# Swaps in a minibinder against a luciferase domain-containing protein

The target is a luciferase domain-containing protein from Streptomycetaceae.

Target sequence: MASARRAMEDLMTWPGLSAAPARCGTGTAVLADGAEIVHFHSERQADLYLGRPAIERLHEELGHSTALRLLPGSGWVTVVLGGDRDADLLITLASVALRAQTHRAAGGGAGECNLGRISIIHTGHVA

Starting binder: NKELEKRKKMMKKLLKYVLEEAPEILYEAGMSKEQVEKTVNKIKSLIEFVEKHGPDSLDNLFKNQ

Folding the sequences together gives this model.
Amino acid sequence: MASARRAMEDLMTWPGLSAAPARCGTGTAVLADGAEIVHFHSERQADLYLGRPAIERLHEELGHSTALRLLPGSGWVTVVLGGDRDADLLITLASVALRAQTHRAAGGGAGECNLGRISIIHTGHVA
Amino acid sequence: NKELEKRKKMMKKLLKYVLEEAPEILYEAGMSKEQVEKTVNKIKSLIEFVEKHGPDSLDNLFKNQ
Repeated sequence: MASARRAMEDLMTWPGLSAAPARCGTGTAVLADGAEIVHFHSERQADLYLGRPAIERLHEELGHSTALRLLPGSGWVTVVLGGDRDADLLITLASVALRAQTHRAAGGGAGECNLGRISIIHTGHVA
Repeated sequence: NKELEKRKKMMKKLLKYVLEEAPEILYEAGMSKEQVEKTVNKIKSLIEFVEKHGPDSLDNLFKNQ
């Protein structure tokens, strides 16, 4: 079974999580308390909401892996899902996303995911 | 090499941070002891893999060896 589907199935066993079409228009979101914390854009790629404070705190650690990609100014980290261990990395980082979601008292949303931001900035260069 | 060792160190730091933080987060989210242990074991397994093989995309590890 593909890595994104396995990660989604695992996350769906977590209490309080649900699935819906991603509001960015591509793929499926995982929601915690109605807030999107994961966008599965394909079998090979997901965006995970960690929030800017966590990303700034962990910037060096997150920035030193080819499985994780950071976009300047974003509260999302992109996770490359090449195999089962990458899916497990996503699943384990989703615990941090739950904490990040509870610290979002003021916003209304997580902001645009990385795919959404790239699509706007790069004006349709889609492969 | 020194760059690979730094990247291993950073990914291990990330995973150890998650290992220390996740149990309380997951229990507060309502997960059972069995579910929390499953996630903790995933984190531990990832730490061991990174220790042995490095921090890059886990499917691309062989390209960096």

All structures and outcomes here are computed predictions, and none has been checked by measurement.

## Round 1: E21L, I25Y, A29K

In the binder's first helix, E21 forms a salt bridge with target R99, I25 rests against target S95, L98 and R99, and A29 grazes target P15 and L98. Do these swaps improve predicted binding?

Result: No, predicted binding falls, and the starting design remains the baseline. L21 hardly reaches R99, Y25 hydrogen-bonds to R99 but leaves S95 and L98, and K29 meets L98. Poorer packing here may be the cost, though no swap is isolated.

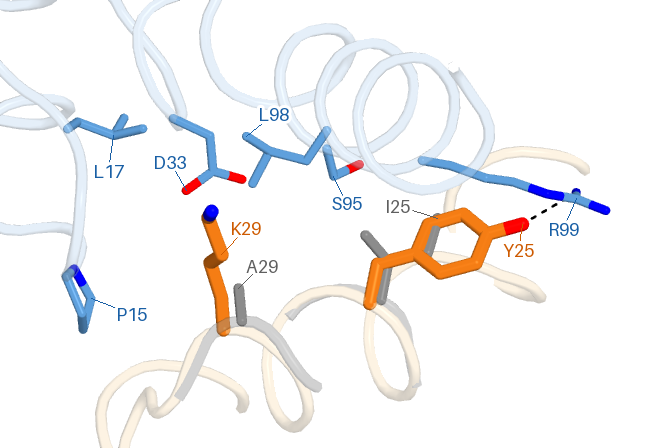
I25Y and A29K near target S95, L98 and R99, with old side chains gray, new ones orange and target residues blue. Only one of the repeated predictions is pictured each time, with dashes for its possible hydrogen bonds; the text goes by what most predictions agree on, which may be fewer bonds.

## Round 2: Q35L, D56E, S57A

Binder Q35, in the second helix, hydrogen-bonds to the backbone of target T13. In the binder's tail loop, D56 touches target T66, and S57 skims target T66, A67 and D86. Would this variant be preferred over the baseline?

Result: No, neither is predicted to bind better, so the baseline stays. L35 lies against target W14, while E56 and A57 have no lasting contact. The new nonpolar packing may offset the losses.

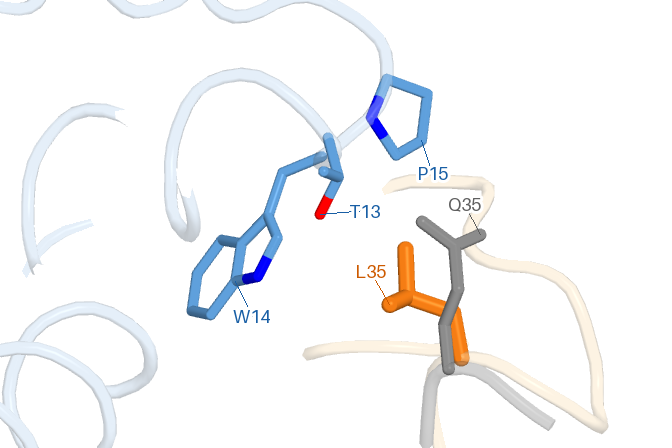
Q35L beside target T13, W14 and P15.

## Round 3: L46E, D56S

Binder L46, in the second helix, nestles against target R85, D88 and L89, while loop residue D56 touches target T66. Are these swaps a help, a hindrance or neither?

Result: A hindrance to predicted binding, and both are dropped. E46 trades the packing for a salt bridge with R85, and S56 leaves T66. Losing the T66 contact is tolerated in round 2, so suspicion falls on L46E, which puts a negative charge near acidic D88.

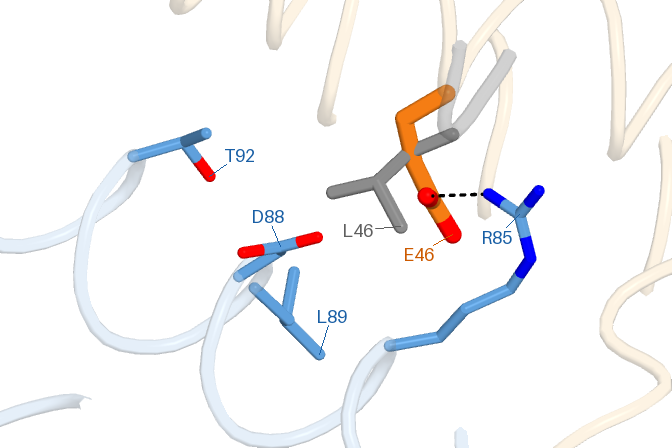
L46E among target R85, D88 and L89.

## Round 4: M31L, S57M, N60G

Binder M31, in the loop between the helices, lies against target W14 and P15. In the tail, S57 only skims the target and N60 has no steady partner. Do these swaps change predicted binding at all?

Result: Yes, they strengthen it in the model, and all three enter the baseline. L31 keeps both partners, M57 reaches target L89, and G60 brushes target G82. Binder R7 gains a hydrogen bond to the backbone of target H64, and binder T39 meets target T92, although binder M11 leaves L89. Methionine's nonpolar reach may help, but the credit belongs to the set.

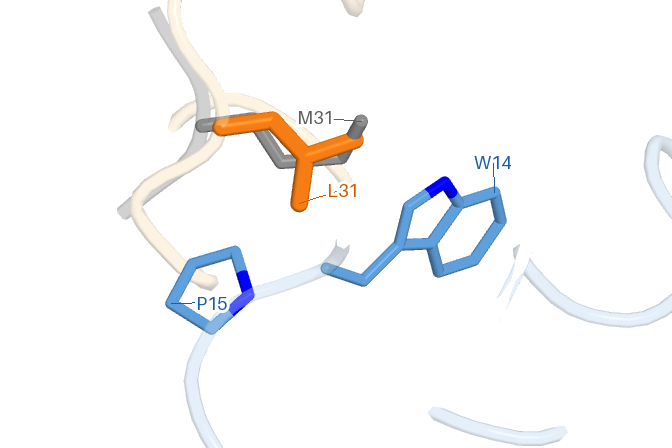
M31L beside target W14 and P15.

## Round 5: K13R, L26K, A29W

Along the binder's first helix, K13 pairs with target E61, L26 contacts target W14 and S95, and A29 grazes target P15 and L98. Is this variant expected to bind more strongly than the baseline?

Result: No, it is predicted to be weaker and is set aside. R13 keeps the salt bridge, and K26 adds a hydrogen bond to S95. W29 bonds to the backbone of P15 and spreads over a patch including target L17, D33 and L98. These gains do not explain the decline, though placing a charge against W14 may be costly.

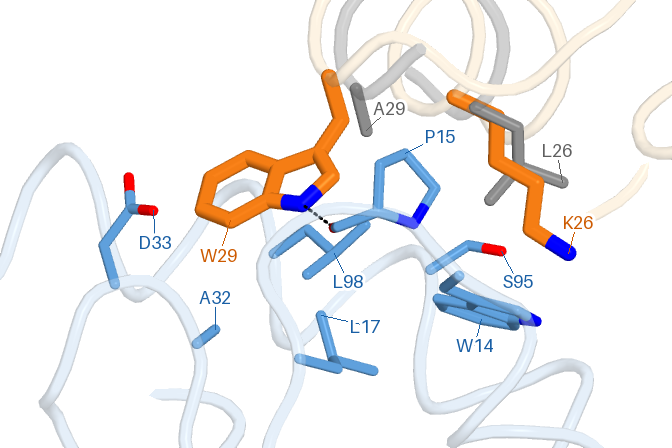
A29W and L26K near target W14, P15, S95 and L98.

## Round 6: Y17W, V18F, M57Q

Binder Y17 and V18, in the first helix, touch target L58 and T92 respectively, and the tail's M57 touches target L89. Do these swaps make the modelled binding better?

Result: No, predicted binding is far worse, and the baseline holds. W17 adds target V96, F18 adds target L93 and V96, and Q57 disengages. Binder L14 loses L93, and binder T39 loses T92. The larger rings may crowd the interface, and losing methionine may also matter.

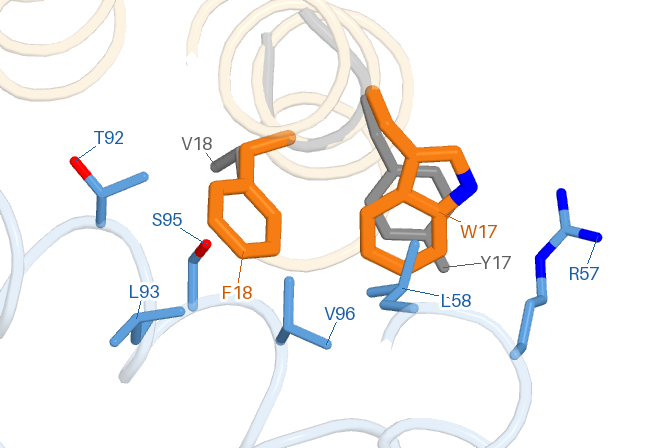
V18F and Y17W facing target L58, T92, L93 and V96.

## Round 7: L14R, Y17I, V18M

In the same binder helix, L14 sits against target E61, L62 and L93, with Y17 on target L58 and V18 on target T92. Would the predictions favor this variant over the baseline?

Result: No, the baseline is predicted to bind far better and stays. The variant cannot be placed reliably, so its contacts are unknown. Burying arginine's charge among the target's leucines is one plausible cause.

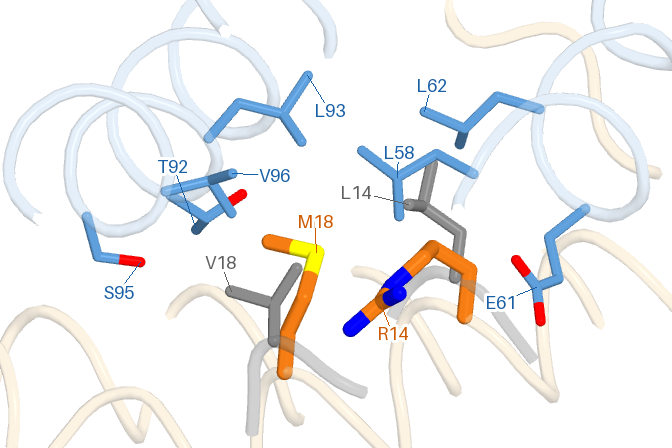
L14R and V18M near target E61, L62, T92 and L93.

## Round 8: L14F, I25L

Binder L14 contacts target E61, L62 and L93, while I25, farther along the helix, contacts target S95 and R99. What is the verdict on this pair: help, hindrance or neither?

Result: A predicted hindrance, so neither is kept. F14 retains its partners and adds target L58, while L25 loses S95. Both remain nonpolar, which suggests that shape matters too.

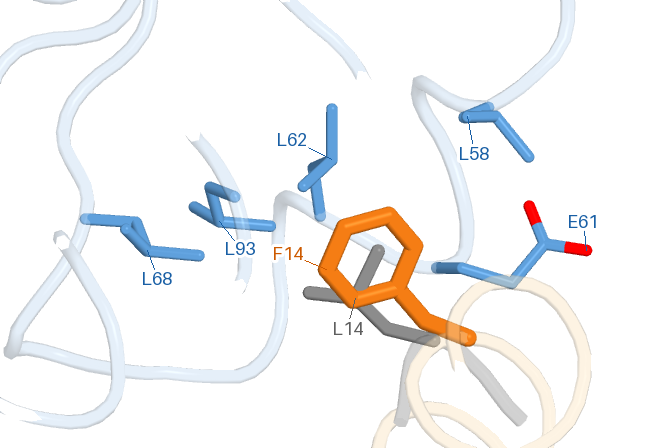
L14F among target L58, E61, L62 and L93.

## Round 9: M10F, K42R

Binder M10, in the first helix, lies along target E60, E61 and H64. In the second, K42 forms salt bridges with target D10 and D88 and touches target I91. Do these swaps have any effect?

Result: Not really; predicted binding is similar and the baseline stands. Both new residues keep those contacts, with R42 close to the like charge of target R6. Preserving nonpolar bulk and positive charge, respectively, probably suffices.

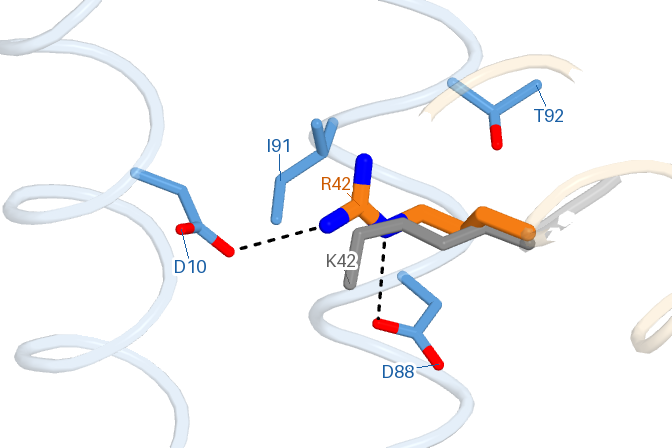
K42R beside target D10, D88 and I91.

## Round 10: K13R, K38R

Binder K13 forms a salt bridge with target E61, and K38, in the second helix, forms one with target D10. Is the arginine variant a stronger predicted binder?

Result: No, it is about equivalent in the model and is not adopted. R13 preserves its bridge, while R38 has no stable contact, suggesting that the K38 bridge contributes little.

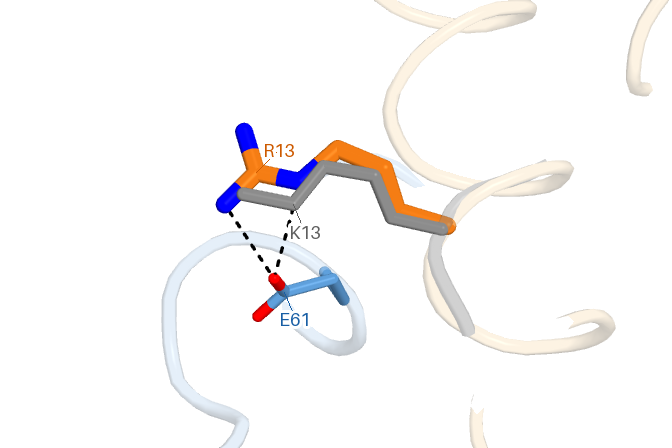
K13R beside target E61.

## Round 11: L14S, Y17Q, L31W

In the binder's first helix, L14 meets target E61, L62 and L93, and Y17 meets target L58. Loop residue L31 covers target W14 and P15. Does predicted binding go up with these swaps?

Result: No, predicted binding drops sharply, and the swaps are discarded. No dependable bound arrangement emerges. The polar replacements probably strip away nonpolar packing, and tryptophan may be too large for the loop site.

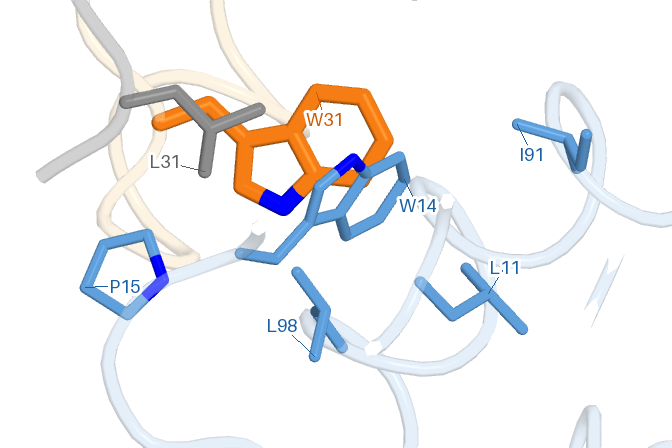
L31W near target W14 and P15, with the variant laid onto the baseline's pose.

## Round 12: R7S, E21T

In the binder's first helix, R7 leans on target H64 and hydrogen-bonds to its backbone, while E21 pairs with target R99. Would this variant be the preferred partner for the target?

Result: No, neither has a predicted edge, and the baseline remains. S7 only brushes H64, and T21 has no steady partner. Both polar contacts appear dispensable, hinting that the lost salt bridge alone does not explain round 1.

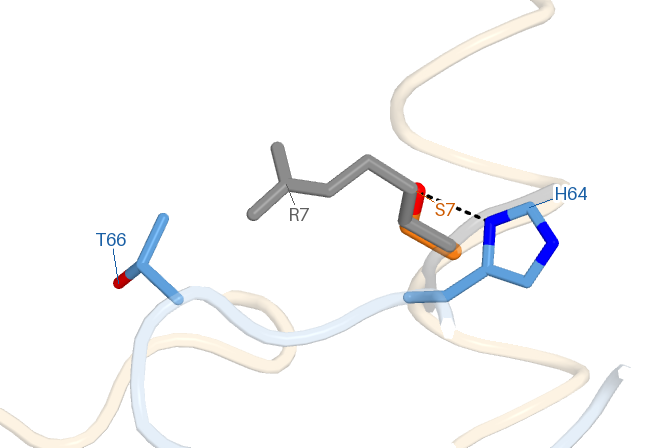
R7S near target H64 and T66.

## Round 13: M11S, A22W, P55L

Binder M11, in the first helix, contacts target S65. A22 in that helix and P55 in the tail lightly touch target S95 and S65, respectively. Do these swaps help, hinder or do neither?

Result: They greatly hinder predicted binding and are dropped. The model finds no convincing placement. Tryptophan may not fit where alanine sits near the target helix, but the other swaps could contribute.

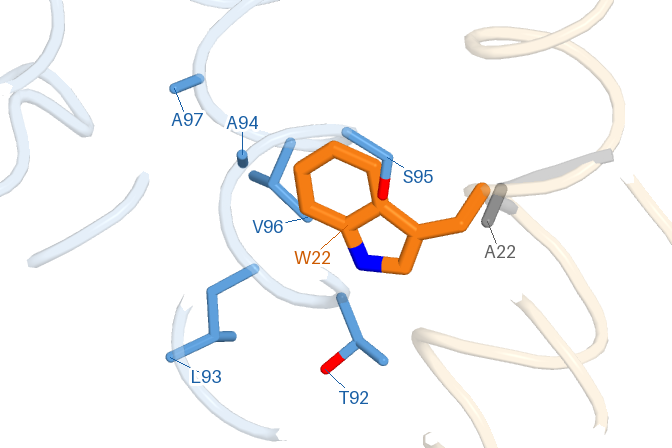
A22W near target T92, S95 and V96, with the variant overlaid on the baseline's pose.

## Round 14: L15A, L26R, L58F

In the binder's first helix, L15 grazes target L89, and L26 contacts target W14 and S95. The binder's own L58, in the tail, rests on target A67 and V80. Does this set alter predicted binding?

Result: Yes, it weakens predicted binding greatly, and the baseline is kept. The pose is too uncertain to read contacts from. As in round 5, a charge at binder position 26 may be unwelcome, though neither round isolates it.

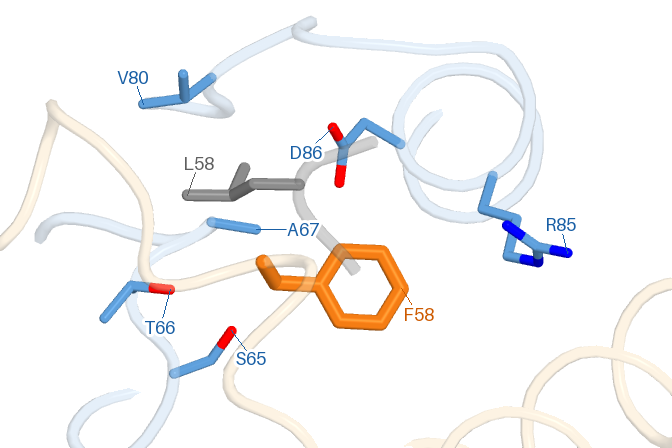
L58F near target A67, V80 and D86, with the variant superimposed on the baseline's pose.

## Round 15: L58V, L61N

In the binder's tail, L58 rests on target A67 and V80, while L61 has no regular target contact. Is this variant predicted to be stronger than the baseline?

Result: Yes, it is stronger in the model, and both swaps join the baseline. V58 just reaches target D86, and N61 has no steady partner. Binder P55 and D56 gain backbone-involving hydrogen bonds with target S65 and T66, respectively. Binder M11 regains target L89, while binder L14 loses target L93. The swaps may act indirectly, letting the tail settle against the target's loop.

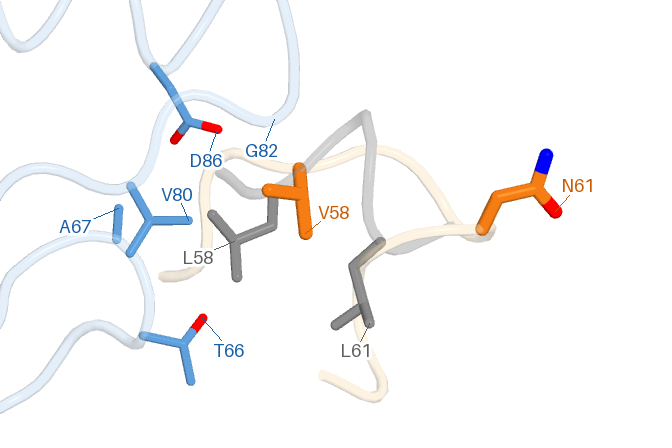
L58V and L61N with target T66, A67, V80 and D86.

## Round 16: E34K, T39V

In the binder's second helix, E34 makes no lasting target contact, and T39 touches target T92. Do these swaps make predicted binding better?

Result: No, predicted binding stays about the same, and the baseline is unchanged. K34 remains unengaged, V39 still touches T92, and binder M11 adds target L68. Valine resembles threonine in shape, so the hydroxyl is probably unnecessary.

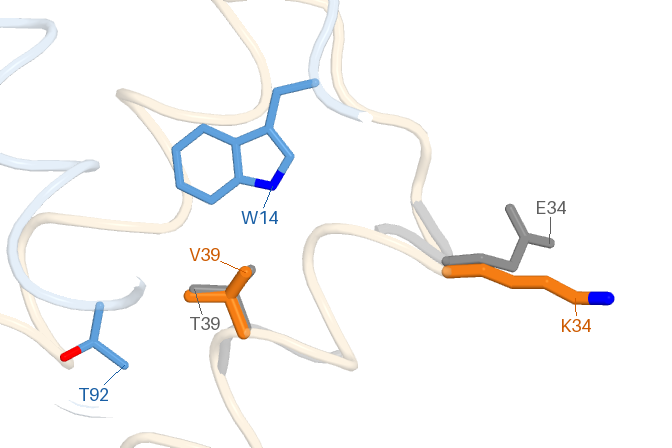
T39V and E34K with target W14 and T92.

## What does this target want from a binder?

The best predicted design comes from round 15 and carries M31L, S57M, L58V, N60G and L61N.

Final binder: NKELEKRKKMMKKLLKYVLEEAPEILYEAGLSKEQVEKTVNKIKSLIEFVEKHGPDMVDGNFKNQ

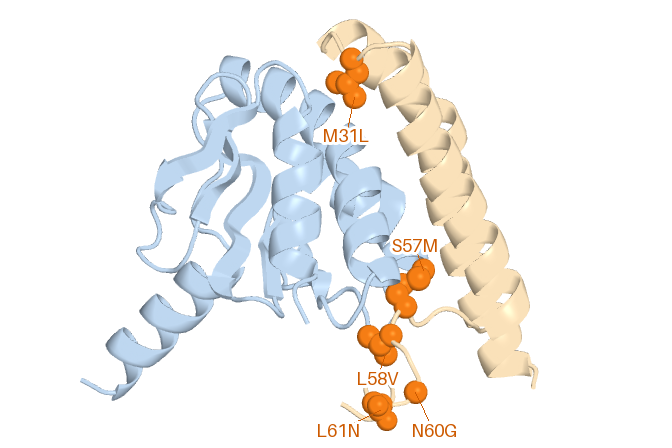
The final complex, with the target pale blue, the binder pale orange and side chains that differ from the start as orange spheres.

The predictions favor a closely fitted, largely nonpolar first helix: binder L14, Y17 and V18 against target L62, L58 and T92, and binder I25 and L26 around target S95. Binder L31 covers target W14 and P15, and binder L46 lies against target R85, D88 and L89. In the tail, they favor M57, finally resting on target A67, R85 and D86, together with the smaller V58 and G60 and polar N61.

Lysine or arginine at binder positions 13 and 42 suits the target's acidic residues, whereas the polar contacts of binder R7, E21 and K38 seem optional. The predictions argue against charges at binder positions 14, 26 and 46, and against larger rings at 14, 17, 18 and 22, even where they add contacts. Because every round combines swaps, these preferences for individual positions remain inferences.